The target is an N-acetyltransferase from the Brucella/Ochrobactrum group.

Target sequence: MIETALFGWQPVRGSHSIIGEFVCKIVFDDPYALDKYAAMGFFEDGELIAGVLFHNWHPESGVMEMTAGSSSKRWLNRRTLQQIMSLVFDGFKNQLVVMRVSDRNQNMIRIARAYGFSETFIPRLRGRDEGEFIFTLTDDDWRNGRFFKASIDR

Starting minibinder sequence: MSLEEKLEELLEEAYEYVDKNKGKPSTVEEAEEMMEKLEKILHKKYGVDEEDAKLPIVIALVYLLDSLQ

Modelled complex:
């Protein structure tokens, strides 16, 4: 069973740095790549197996970036997907979520496309030999999407 | 049964299919072929079209590909 831990929007210090370091090491090869975020950690049998960091928040426009990292294979299911999306859209009240994904991260590209994100590819955004996808999803796209739970959770 | 209700069953079925068969593929191409078979199983069993099965299939593919590393 996957247990979820959530740490709210704050600078990286104290209790949520374990999740942030885990994700940042996986995604950026630098556990300290981000200095302020909210963090959602996914645990299996007490072990951290995946995390999502919510960062680069612009509450005035309702825009937030999220970055996910995983060392486990079974972390995405109906419940965890709902937890992630409802936090970013309903919890933080964003109108747009952004994921920046290296063109070398084929697995995240596959998931983002399958979920229904819109995409723009920008060559060389991560370096001379590495491009980046900018994936976006609006709150309308989420609420009208195939996987939205139109329940009392809204 | 709505798609949201089916999503849980589709994902569990897809994960179990990968766990049962993950020792068989050794390449990305073989893993993708295995997912094509899974898509047909899900369509036959649950009556879902390609678009409705897409996310479960892709999540299972990613899960399988991580195991090849």
């Amino acid at each position: 069973m996957i247990e979820t831990a959530l740490f709210g929007w704050q600078p990286v210090r104290g209790s949520h740095s374990i999740i942030g370091e885990f994700v940042c090491k996986i995604v950026f090869d630098d556990p300290y790549a981000l200095d302020k975020y909210a963090a959602m950690g996914f645990f299996e049998d007490g072990e951290l197996i995946a995390g999502v960091l919510f960062h680069n928040w612009h509450p005035e426009s309702g825009v937030m970036e999220m970055t996910a990292g995983s060392s486990s294979k079974r972390w995405l299911n109906r419940r965890t997907l709902q937890q992630i999306m409802s936090l970013v859209f309903d919890g933080f009240k964003n109108q747009l979520v952004v994921m920046r994904v290296s063109d070398r991260n084929q697995n995240m590209i596959r998931i983002a496309r399958a979920y229904g994100f819109s995409e723009t590819f920008i060559p060389r955004l991560r370096g001379r030999d590495e491009g980046e996808f900018i994936f976006t999803l609006t709150d309308d796209d989420w609420r009208n999407g195939r996987f939205f739970k139109a329940s009392i959770d809204r | 049964m709505s798609l949201e209700e089916k999503l849980e069953e589709l994902l569990e079925e897809a994960y179990e299919y990968v766990d049962k068969n993950k020792g068989k593929p050794s390449t990305v191409e073989e893993a993708e072929e295995m997912m094509e078979k899974l898509e047909k199983i899900l369509h036959k069993k649950y009556g879902v079209d390609e678009e409705d099965a897409k996310l479960p299939i892709v999540i299972a593919l990613v899960y399988l590909l991580d195991s090849l590393q």

All structures and effects described here come from a structural model and, however plausible, are predictions untested by experiment.

The first mutant combines Y15I and D19E in helix 1 of the binder. In the starting design, which serves as the parent, Y15 lies against target R74 and hydrogen-bonds to the backbone of target L76, while D19 forms a salt bridge with R74. The pair is predicted to diminish binding greatly and is discarded. The model cannot place this mutant reliably. Isoleucine lacks both the ring and the hydroxyl of tyrosine, a plausible cause, although the longer acid may also contribute.

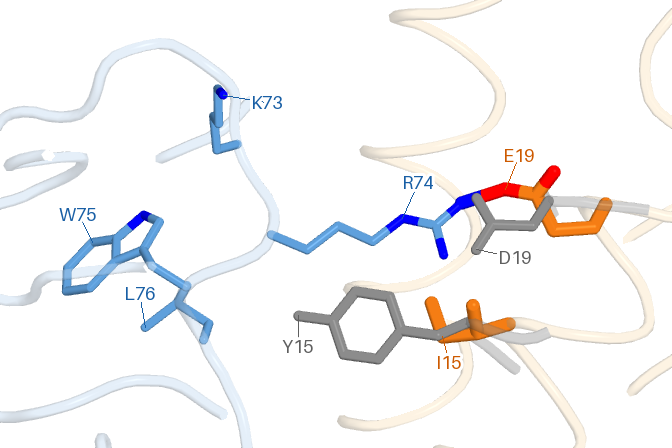
Y15I and D19E beside target K73, R74, W75 and L76, with old side chains in gray, new ones in orange and target residues in blue. Throughout, dashed lines are the polar contacts of just the one model drawn; the discussion ignores those that don't recur across predictions.

The next mutant carries L7Q in helix 1 and L61M in helix 3. L7 rests on target R78 and F147, whereas L61 only grazes target R110. Predicted binding is reduced, and the parent is kept. Q7 still meets F147 but leaves R78, and M61 remains marginal. Binder E4 gains contact with R78, while L3 loses target R146. A polar amide probably suits this partly hydrophobic patch less well than leucine.

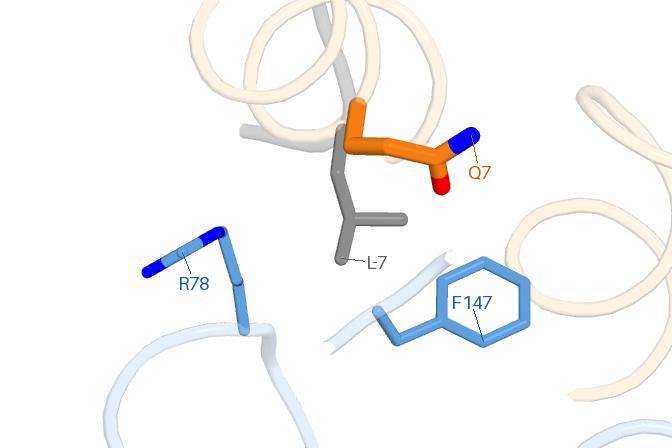
L7Q with target R78 and F147.

E4I, in helix 1, is paired with I59A, in helix 3. E4 contacts target K149, and I59 sits against target L76. These mutations are computed to be unfavorable and are dropped. I4 reaches target F147 and F148 as well as K149, and A59 still touches L76. The wider contact at position 4 may not make up for removing an acid near a lysine, or for the hydrophobic bulk lost at position 59.

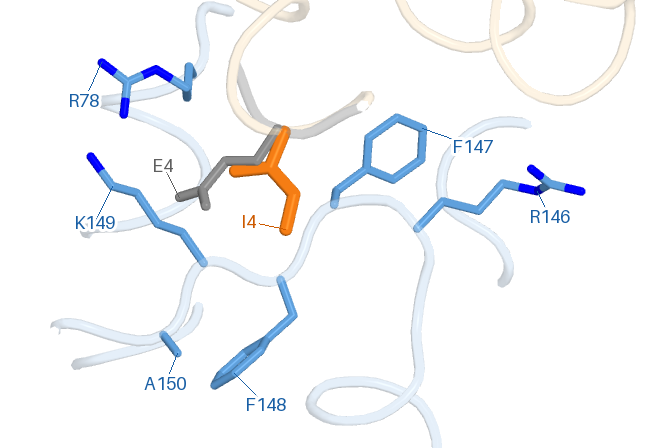
E4I with target R78 and R146 through A150.

L11M and L55I alter helices 1 and 3, respectively. L11 contacts target N77, and L55 nestles among target A114, Y115 and F147. Together they are expected to reduce affinity sharply, so neither is retained. No dependable bound arrangement emerges. Both replacements are hydrophobic, which suggests that shape matters: isoleucine branches closer to the backbone and may fit the site of L55 poorly, though methionine could share the blame.

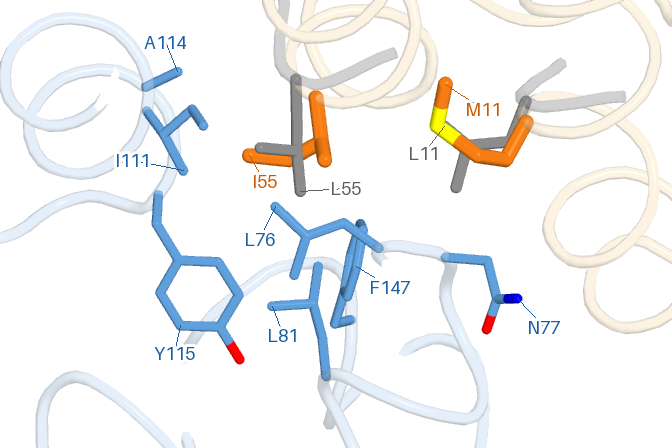
L55I and L11M with target L76, N77, L81, I111, A114, Y115 and F147.

L7D and Y15E introduce two acids into helix 1. They replace the leucine that touches target R78 and F147 and the tyrosine that engages target R74 and L76. Predicted binding falls steeply, and the parent stands. The mutant's position on the target is uncertain. Despite the nearby arginines, negative charge appears to be a poor exchange for nonpolar packing at one or both positions.

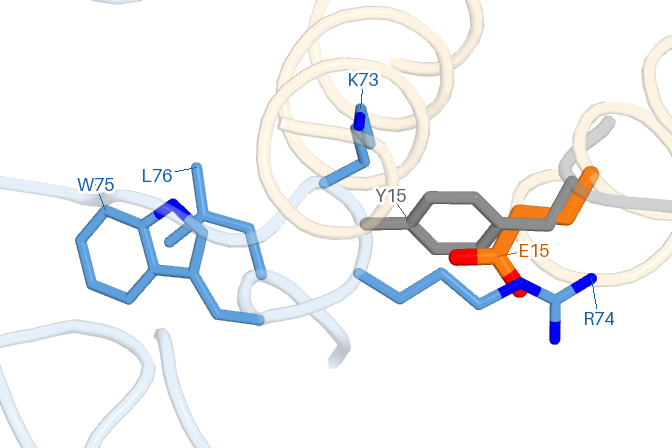
Y15E, laid onto the earlier design's pose, with target K73, R74, W75 and L76.

Another mutant joins E32G in helix 2 with L55V. E32 lies at the edge of contact with target R110, while L55 meets target A114, Y115 and F147. The combination is computed to be highly unfavorable and is set aside. Again the model finds no convincing complex. Valine may underfill the space that leucine occupies, and glycine may destabilize helix 2.

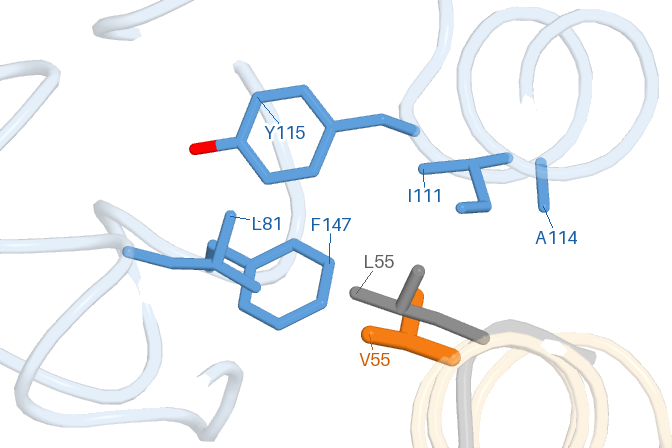
L55V with target L81, I111, A114, Y115 and F147.

L3M and E16D both fall in helix 1, where L3 touches target R146 and E16 forms a salt bridge with target R74. Predicted binding is essentially unchanged, and the parent remains in place. M3 contacts target F147 instead, and D16 preserves the salt bridge. Each mutation keeps the chemical character of its position, which probably explains the tolerance.

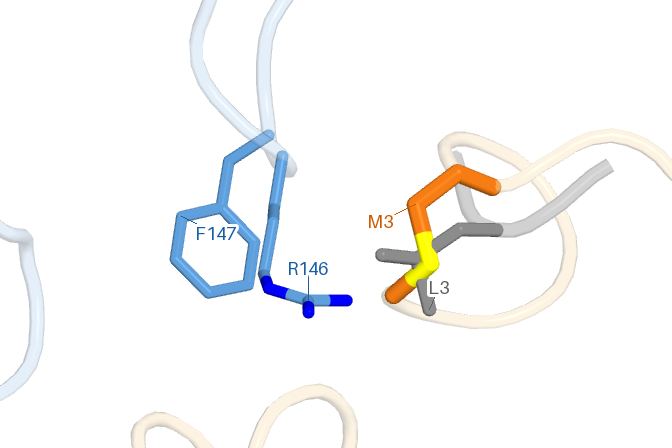
L3M with target R146 and F147.

Y15L and L55F exchange an aromatic residue for an aliphatic one and vice versa. In the parent, Y15 engages target R74 and the L76 backbone, and L55 contacts target A114, Y115 and F147. This mutant is predicted to diminish binding severely and goes no further. It cannot be positioned with confidence. Leucine cannot supply the tyrosine's hydrogen bond, and phenylalanine may be too large for position 55; either could account for the result.

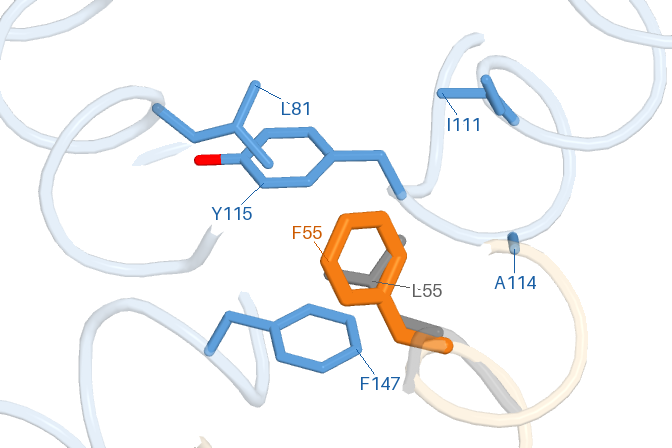
L55F with target L81, I111, A114, Y115 and F147.

L7R is combined with K54M in helix 3. L7 lies on target R78 and F147, and K54 on target A114. Affinity is expected to drop substantially, leaving the parent as it was. With no trustworthy model of the complex, the cause is uncertain. Arginine gives up leucine's nonpolar surface and may also be repelled by R78, while the effect of K54M cannot be separated out.

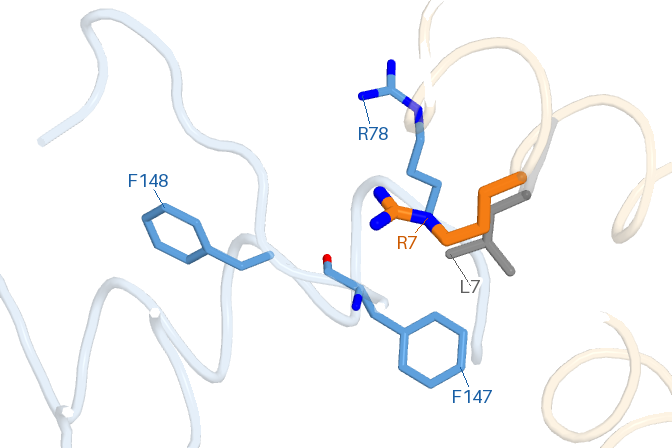
L7R, laid onto the earlier design's pose, with target R78, F147 and F148.

E8D shortens an acid in helix 1, and H43R changes a residue in helix 2. E8 rests against target R78, whereas H43 has no persistent contact with the target. The pair is predicted to boost binding greatly, and this mutant becomes the parent. D8 stays against R78 and now forms a salt bridge with it, while R43 remains out of contact. Elsewhere, binder E4, I59 and L65 gain contacts with target R78, I111 and R110, respectively, as L3 loses R146 and L7 loses R78. The shorter acid probably presents its carboxylate better to the arginine, although an indirect contribution from H43R is possible.

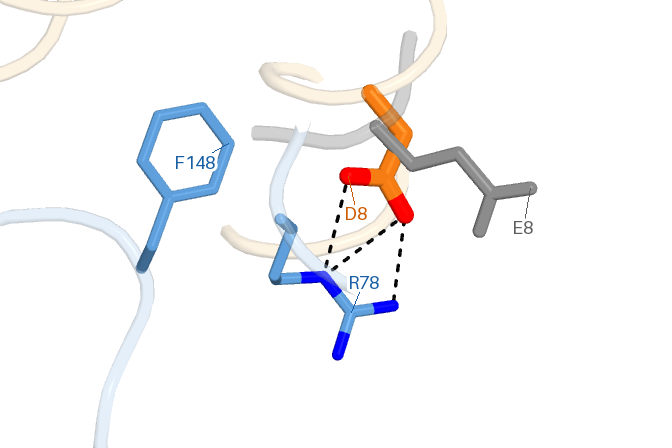
E8D with target R78 and F148.

E32Q and D52E affect helices 2 and 3. In the new parent, E32 forms a salt bridge with target R110, and D52 forms one with target R146. Predicted binding stays about level, and the mutations are not adopted. Both bridges disappear, with Q32 only brushing R110 and E52 only brushing target F147. These two charge pairs therefore seem dispensable, perhaps because water competes for them.

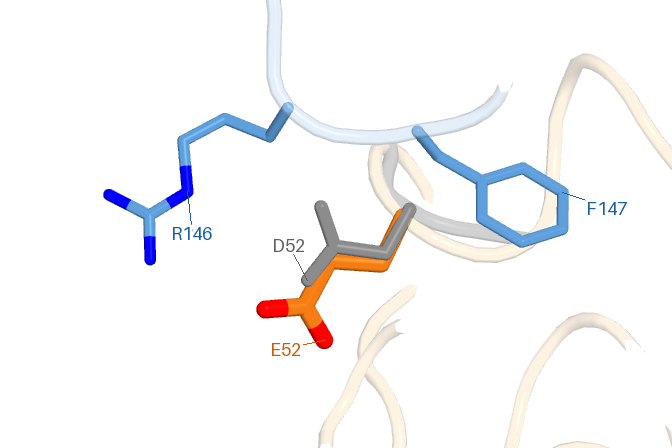
D52E with target R146 and F147.

E16D is next paired with V62Y in helix 3. E16 makes only slight contact with target R74 in this parent, while V62 fits against target N107, R110 and I111. The mutant is computed to be strongly unfavorable and is rejected. D16 bridges to R74, and Y62 keeps N107 and I111 and hydrogen-bonds to target S70, but leaves R110. Binder D66 trades its hydrogen bond to N107 for bonds to target S72, L61 replaces L65 against R110, and D8 loses its packing on target R78. Because E16D was tolerated earlier, the likelier cause is a bulky ring displacing helix 3.

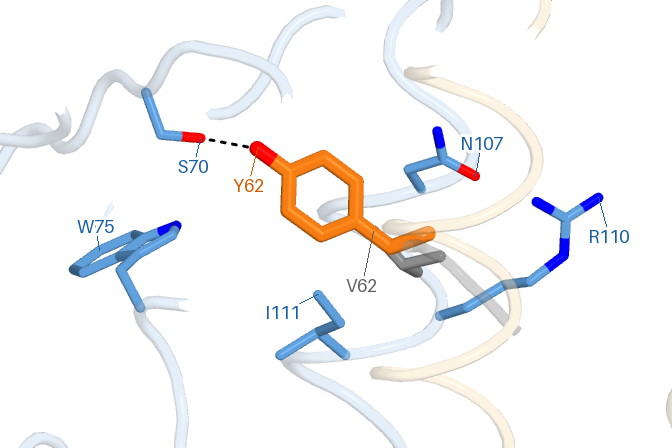
V62Y with target S70, W75, N107, R110 and I111.

E33K lies in helix 2, and L68M near the end of helix 3. Neither original residue contacts the target consistently. The mutations are expected to enhance affinity, and both are carried forward in a new parent. K33 and M68 likewise stay clear of the target, so the contacts do not explain the gain.

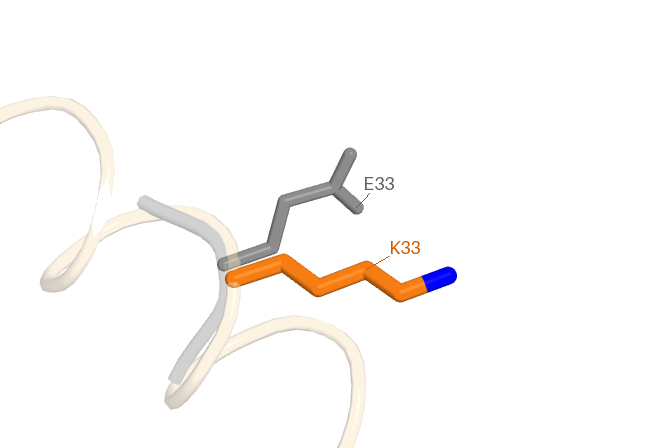
E33K, with no target residue close enough to be drawn.

L7A and L65A truncate leucines in helices 1 and 3. L7 has no lasting target contact in the current parent, while L65 lies along target R110. Predicted binding is much reduced, and both leucines are kept. A7 and A65 merely skim target R78 and N107, respectively, and binder V62 also loses R110. Less nonpolar cover for the R110 side chain is a likely cost, and L7 may additionally support the binder's own fold.

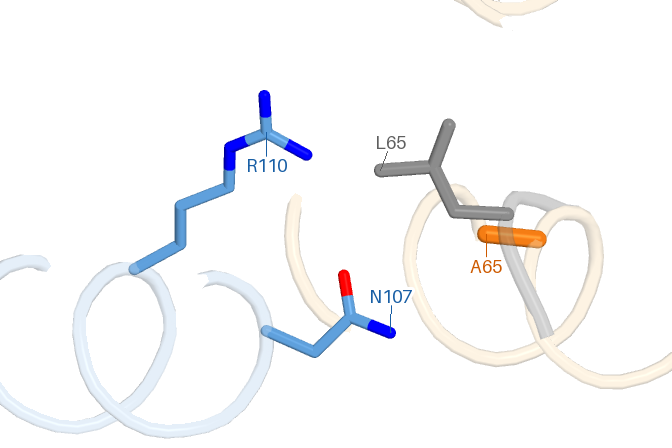
L65A with target N107 and R110.

E16V and Y63A change residues in helices 1 and 3 that face the same target loop. E16 forms a salt bridge with target R74, and Y63 lies against target K73 and R74. A large loss of affinity is expected, so the parent is unchanged. V16 no longer holds a target contact and A63 scarcely reaches K73, although binder D66 now meets that lysine. Removing both an acid and an aromatic ring probably leaves R74 poorly supported.

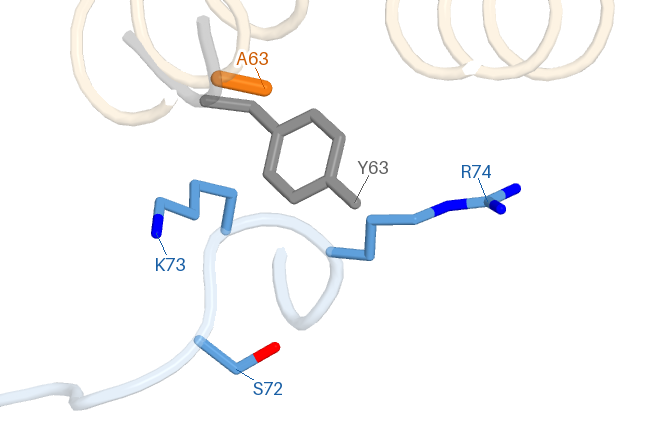
Y63A with target S72, K73 and R74.

D19E is combined with I59F. D19 pairs with the charge of target R74, and I59 contacts target L76 and I111. These mutations are predicted to diminish binding markedly and are not kept. E19 loses the salt bridge. F59 retains L76 and reaches target N77 and L81 but leaves I111, while binder V62 loses target R110. The longer acid may be out of register with R74, and the ring may push helix 3 away from its seat.

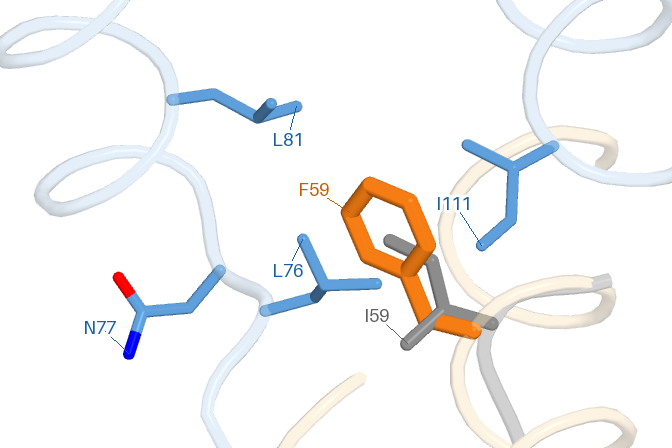
I59F with target L76, N77, L81 and I111.

K54R and V62E both lie in helix 3. K54 touches target A114, and V62 contacts target N107, R110 and I111. The pair is computed to be very unfavorable, and the parent is retained. R54 preserves the A114 contact. E62 keeps N107 and I111 but forms no salt bridge with R110, and binder I59 and L65 lose I111 and R110, respectively. As with tyrosine, a larger and more polar side chain at position 62 seems to disturb packing suited to valine.

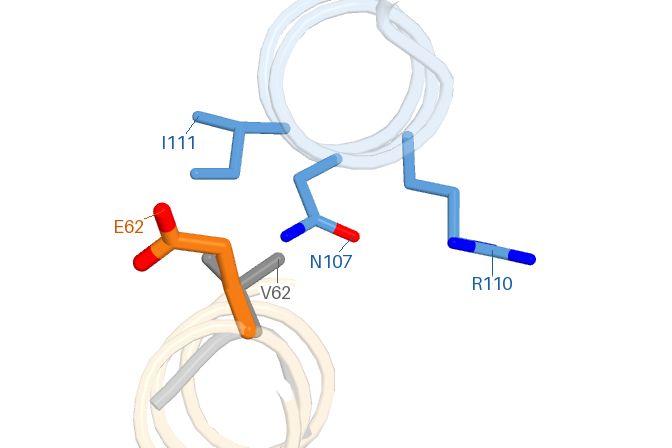
V62E with target N107, R110 and I111.

The best design overall carries E8D, E33K, H43R and L68M. Its predicted binding is greatly improved over the start, and its interface is modelled with confidence.

Final sequence: MSLEEKLDELLEEAYEYVDKNKGKPSTVEEAEKMMEKLEKILRKKYGVDEEDAKLPIVIALVYLLDSMQ

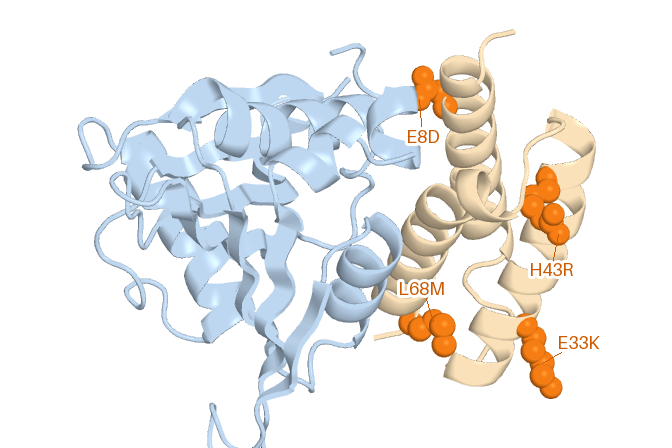
The whole final complex, with the target in pale blue, the binder in pale orange and side chains that differ from the start as orange spheres.

For this target, the predictions favor a closely fitted hydrophobic helix bordered by acids, with the caveat that every mutation was assessed as part of a pair. On binder helix 3, they favor leucine at 55 against target A114, Y115 and F147, isoleucine at 59 against L76 and I111, valine at 62 against N107, R110 and I111, and leucine at 65 along R110. V58 and the hydrogen bond from D66 to target N107 complete this face, though neither was varied. Around target R74, the preferred binder residues are tyrosines at 15 and 63, aspartate at 19 and an acid at 16. Aspartate at 8 suits target R78, and the leucines at 7 and 11 are best left in place, whereas the salt bridges from binder E32 and D52 appear optional. The predictions argue against replacing Y15, reshaping L55, putting aromatic rings at 59 or 62, trimming interface side chains to alanine, and substituting charge for nonpolar packing simply because a target arginine is nearby.